# Substitutions in a minibinder against Spiroplasma dihydrofolate reductase

A methionine on a helix of Spiroplasma dihydrofolate reductase offers a greasy contact amid lysines and arginines. A 64-residue helical minibinder was modelled against this site. All structures and effects came from computation, and none was confirmed by experiment.

Target: MISLIWAQTKNNVIGKNNSLPWNIKKEMQHFVDYTRGKDVLMGRNTFDSLKKKPLPNRKNIVITSRPLELEYNEIVIYNNLNNVLNEYKKIDKELVVIGGAQIFNEAMKYADKLVVSIINNNYDGNVFFPDWNKEDFNLIKKNECEEFTIYVYERK

Starting binder: QELTEEQKIAIQDELLIAFMLEEDSDEEFEEAIERVAELIKEFGVFDDEDEVYELAKKLYEEEN

The binder's first helix lay across target Met28 and Val32. Each step was compared with the baseline, the best design up to that point.

## 1. E22G and D24R

In the loop after helix 1, binder Glu22 formed a salt bridge with target Lys51, while Asp24 had no steady contact. Predicted affinity was essentially unchanged, and the baseline stayed. Gly22 and Arg24 only grazed target Lys51, suggesting that the bridge was dispensable.

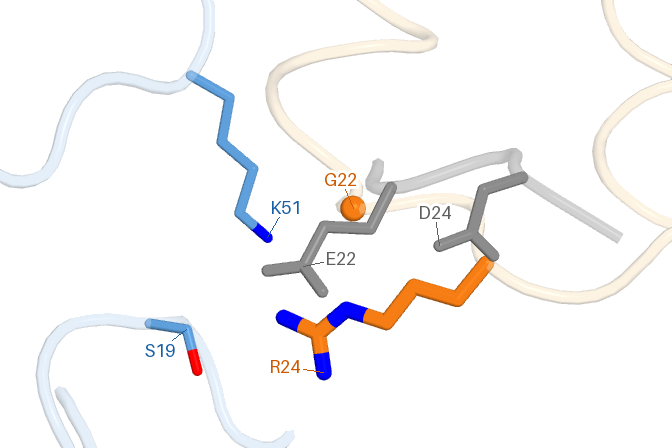
E22G and D24R near target Ser19 and Lys51, with old side chains gray, new ones orange and target residues blue. These views use one predicted model apiece and draw its polar contacts as dashes; the description keeps to bonds found in a majority of the models.

## 2. D13E, E14H and I17V

On helix 1, binder Asp13 touched target Val32 and paired with Arg36 and Arg58. Binder Glu14 paired with target Lys25, and Ile17 lay against target Met28, Gln29 and Val32. Predicted affinity rose, and all three substitutions were kept.

The longer Glu13 retained the bridge to target Arg58 and traded the Arg36 bridge for a hydrogen bond to Asn57. His14 lost steady contact, while Val17 added target Lys25. Better seating of the helix may explain the gain, though no substitution was isolated.

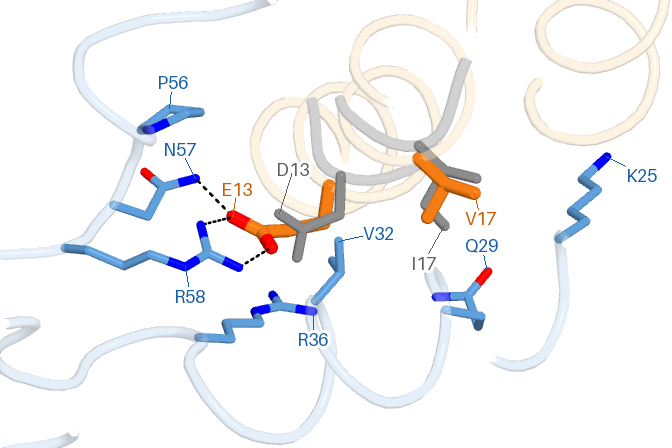
D13E and I17V among target Lys25, Val32, Arg36, Asn57 and Arg58.

## 3. I9V, Q12L, L21R and E22Q

Binder Ile9 brushed target Arg36 and Asn57, and Gln12 hydrogen-bonded to that asparagine. Binder Leu21 rested on target Asn23, Lys25 and Met28, and Glu22 skimmed Lys51. Predicted affinity fell sharply, so the baseline stood. The variant could not be placed reliably. Losing a hydrogen-bonding amide and putting positive charge beside target Lys25 were both plausible causes.

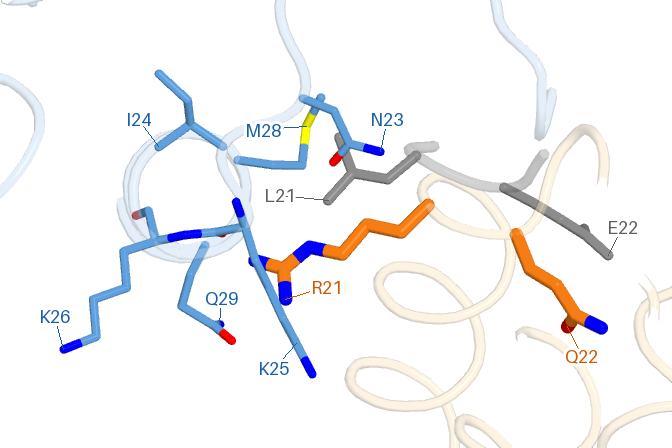
L21R and E22Q, laid onto the earlier pose, near target Asn23, Lys25 and Met28.

## 4. E22G and D24R

Binder Glu22 now only skimmed target Lys51, and Asp24 still lacked a partner. This time predicted affinity rose, and the pair joined the baseline. Arg24 hydrogen-bonded to the backbone of target Lys51, perhaps helped by the flexibility of Gly22. Unlike in step 1, there was no salt bridge to give up.

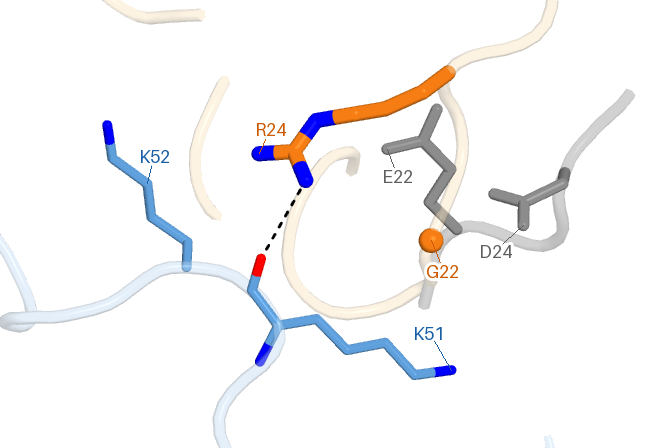
E22G and D24R beside target Lys51 and Lys52.

## 5. F29K and V52I

Neither binder Phe29, in helix 2, nor Val52, in helix 3, steadily touched the target. A large rise in predicted affinity followed, and both substitutions were carried forward. The new residues also stayed off the interface, so contacts did not explain the gain. An effect on the binder's own fold was possible.

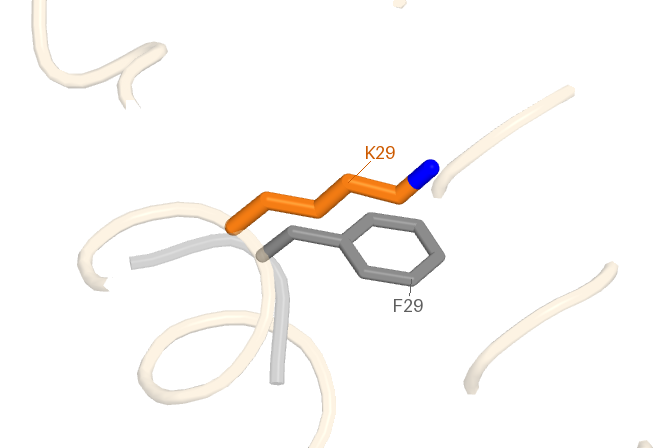
F29K, with no target residue close enough to be drawn.

## 6. E13T and H14E

Binder Glu13 engaged target Arg36, Asn57 and Arg58, whereas His14 had no steady partner. Predicted affinity held level, and the baseline was retained. Thr13 touched target Val32, while binder Ile9 and Gln12 switched from target Asn57 to Arg36. Glu14 regained its salt bridge to target Lys25, possibly offsetting the one lost to Arg58.

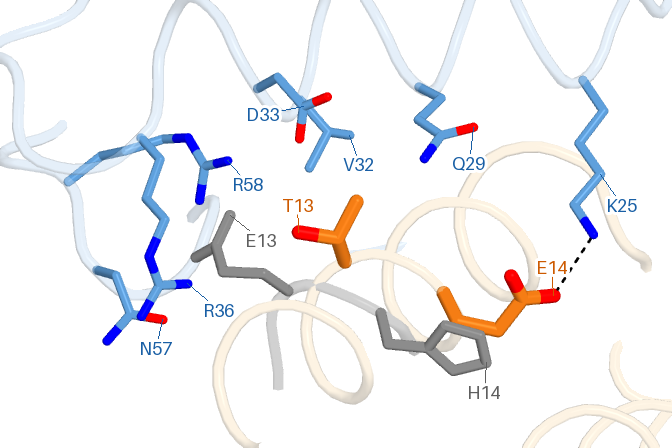
E13T and H14E near target Lys25, Val32, Arg36 and Arg58.

## 7. E13T and E23N

Binder Glu13, the partner of target Arg58, was replaced along with Glu23, a loop residue without steady contacts. Predicted affinity fell, and neither change was adopted. Thr13 again met target Val32, and the new asparagine found no partner. Here no new salt bridge made up for the lost one, a likely reason for the decline.

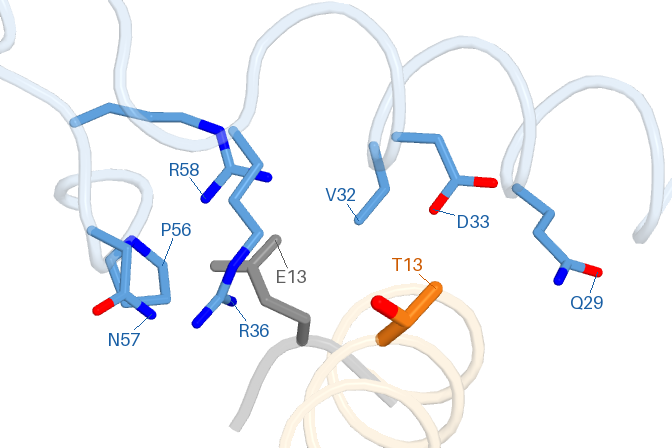
E13T near target Val32, Arg36, Asn57 and Arg58.

## 8. I9L, E13M, V17Y and G22E

Binder Ile9 touched target Asn57, Glu13 paired with Arg58, and Gly22 grazed Lys51. Binder Val17 sat among target Lys25, Met28, Gln29 and Val32. The set was rejected after a steep fall in predicted affinity. No dependable binding geometry emerged. Tyrosine may have crowded the valine's niche, but the other substitutions could also have contributed.

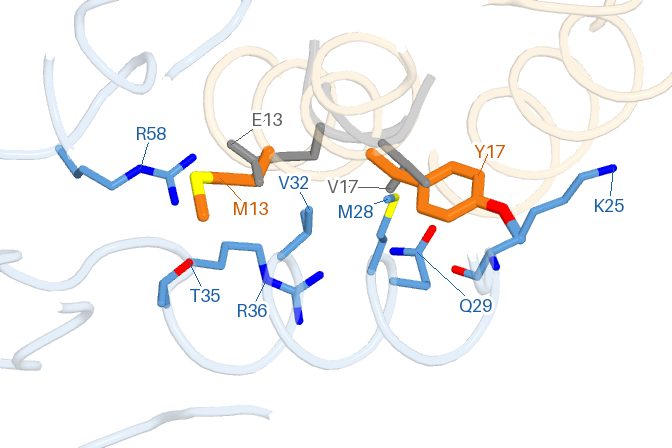
E13M and V17Y near target Met28, Gln29, Val32 and Arg58.

## 9. E6A and E13G

On helix 1, binder Glu6 and Glu13 formed salt bridges with target Arg36 and Arg58, respectively. Predicted affinity fell, leaving the baseline in place. Ala6 lost contact, and Gly13 only brushed target Gln29 and Val32. Removing both bridges was the likely cost, and glycine also tends to destabilize helices.

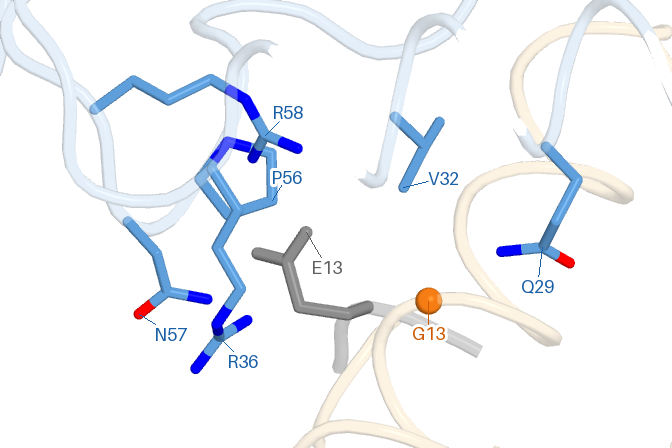
E13G near target Gln29, Val32, Arg36 and Arg58.

## 10. E13D and L21Y

Binder Glu13 reached target Asn57 and Arg58, and Leu21 covered Lys25 and Met28. Predicted affinity dropped far below the baseline, which was kept. The complex was too uncertain to assign contacts. Since aspartate had paired well with the target's arginines in the starting design, the bulky tyrosine was the stronger suspect.

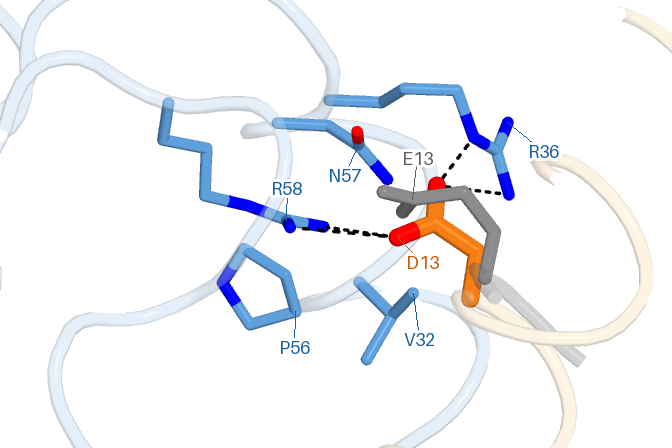
E13D near target Arg36, Asn57 and Arg58.

## 11. Q12Y and M20F

Binder Gln12 hydrogen-bonded to target Asn57, and Met20 nestled among target Met28, Leu50, Lys52 and Leu55. Predicted affinity fell heavily, and the pair was discarded. The variant's placement was unreliable. A rigid ring may have fitted this hydrophobic hollow less well than flexible methionine, although Tyr12 could share the blame.

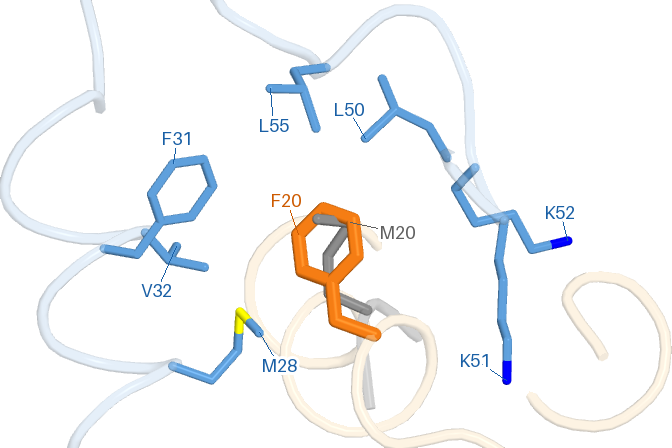
M20F among target Met28, Phe31, Leu50 and Leu55.

## 12. I9M and L21F

Binder Ile9 leaned on target Asn57, and Leu21 on Lys25 and Met28. The baseline remained, as predicted affinity fell steeply. No trustworthy pose was found. Both substitutions preserved hydrophobicity, which suggested that shape mattered at one or both positions.

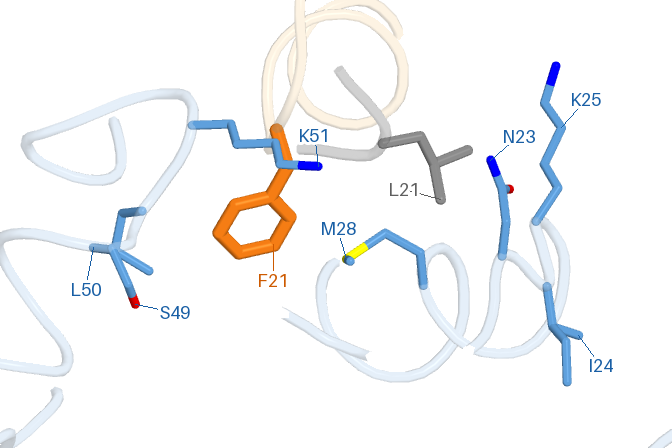
L21F, laid onto the earlier pose, near target Asn23, Lys25 and Met28.

## 13. E13Q and F19Y

Binder Glu13 paired with target Arg58, and Phe19, also on helix 1, lay against target Lys52. These conservative changes brought a large fall in predicted affinity and were dropped. The binding mode became uncertain. Lost charge alone seemed insufficient, since neutral threonine had cost less, leaving glutamine's fit or the tyrosine hydroxyl as candidates.

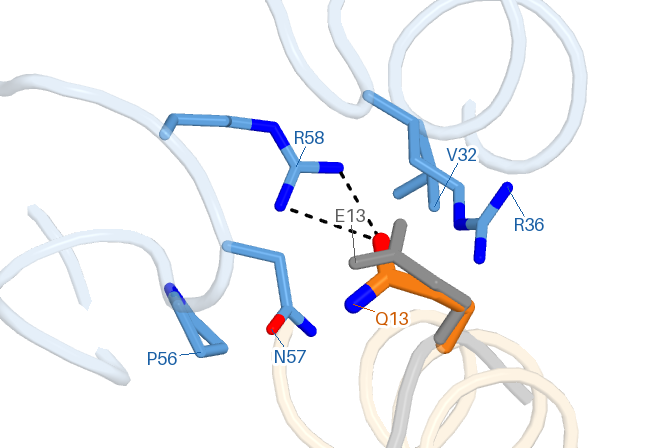
E13Q near target Arg36, Asn57 and Arg58.

## 14. E13T, H14E, E23N and S25T

Of these binder residues, only Glu13 had steady contacts, with target Arg36, Asn57 and Arg58. Predicted affinity rose, and all four substitutions entered the baseline.

Thr13 touched target Val32, Glu14 paired with target Lys25, and binder Ile9 and Gln12 turned to target Arg36. Binder Asn23 now hydrogen-bonded to target Lys51, while Thr25 stayed clear of the interface. The comparison with step 6 pointed to the two loop changes, perhaps through that extra bond.

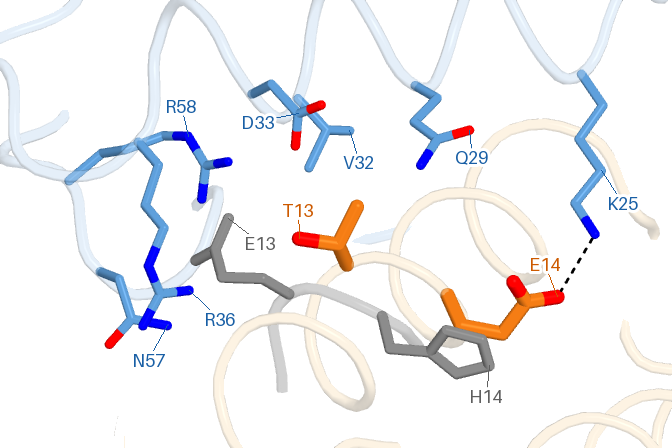
E13T and H14E near target Lys25, Gln29, Val32 and Arg36.

## 15. I9D and E63Y

Binder Ile9 rested against target Arg36, and Glu63, in helix 3, made a backbone hydrogen bond with target Lys52. Predicted affinity fell markedly, and the baseline was unchanged. Tyr63 kept that bond and added contact with target Lys52 and Pro56, but Asp9 scarcely reached Arg36. Lost nonpolar contact at position 9, or lost negative charge near target Lys52, may have outweighed the additions.

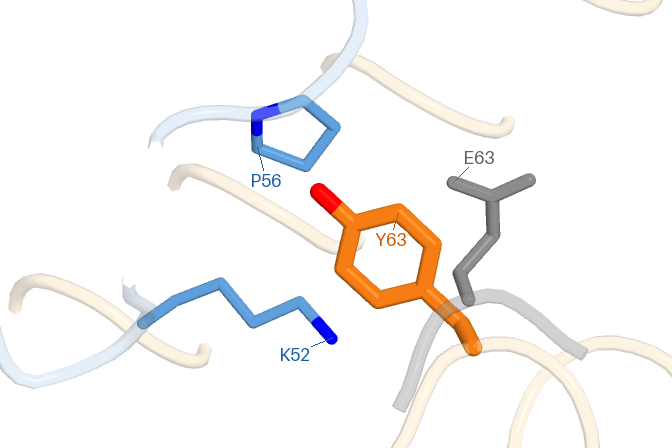
E63Y beside target Lys52 and Pro56.

## 16. V17A and L21K

Binder Val17 and Leu21 both touched target Lys25 and Met28. Predicted affinity fell sharply, and the variant was set aside. It had no credible docked position. Alanine probably left a gap, while lysine brought like charge close to target Lys25.

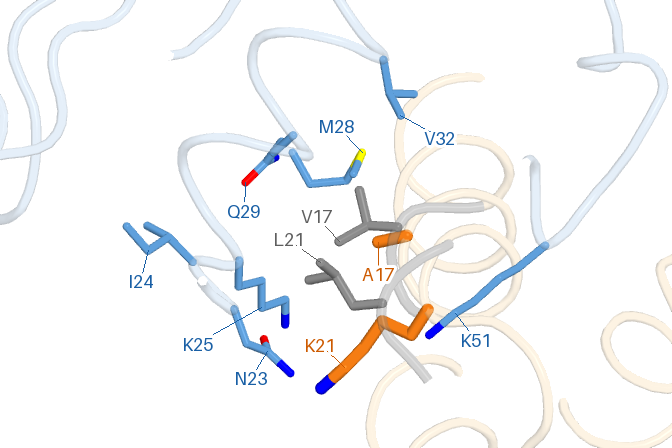
V17A and L21K, laid onto the earlier pose, near target Lys25, Met28 and Val32.

## The resulting design

The step 14 design was the best overall, with a confidently modelled interface and predicted affinity far above the start. It carried D13T, I17V, E22G, E23N, D24R, S25T, F29K and V52I.

Final binder: QELTEEQKIAIQTELLVAFMLGNRTDEEKEEAIERVAELIKEFGVFDDEDEIYELAKKLYEEEN

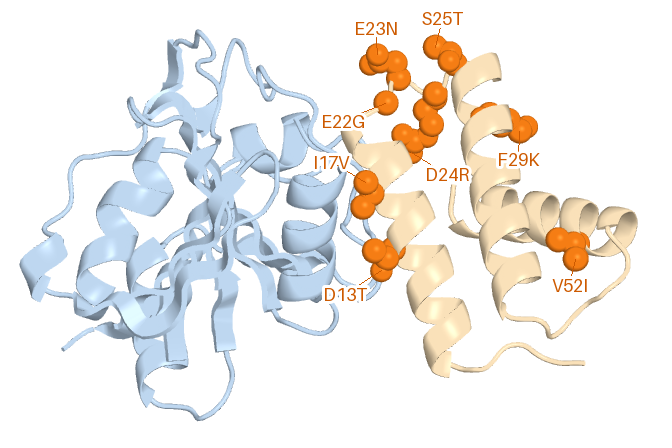
The final complex, with the target pale blue, the binder pale orange and side chains that differ from the start as orange spheres.

## What the target wants

The predictions favored a hydrophobic helix face over target Met28, Val32 and Leu55, built from binder Leu16, a small branched Val17, a flexible Met20 and Leu21. Binder Phe19 rested against target Lys52, and Ile9 against Arg36.

Around this core, they favored an acid at binder position 13 or 14, reaching target Arg58 or Lys25, respectively. Binder Gln12 supplied a hydrogen bond to target Arg36 or Asn57, and the Gly22–Asn23–Arg24 loop bonded to target Lys51. Lys29 and Ile52 in the binder were favored together despite making no steady contact.

The predictions disfavored variants with aromatic rings at binder positions 12, 17, 20 or 21, positive charge at 21, or any tested replacement of Ile9. Because these substitutions always came with others, their individual costs remained uncertain.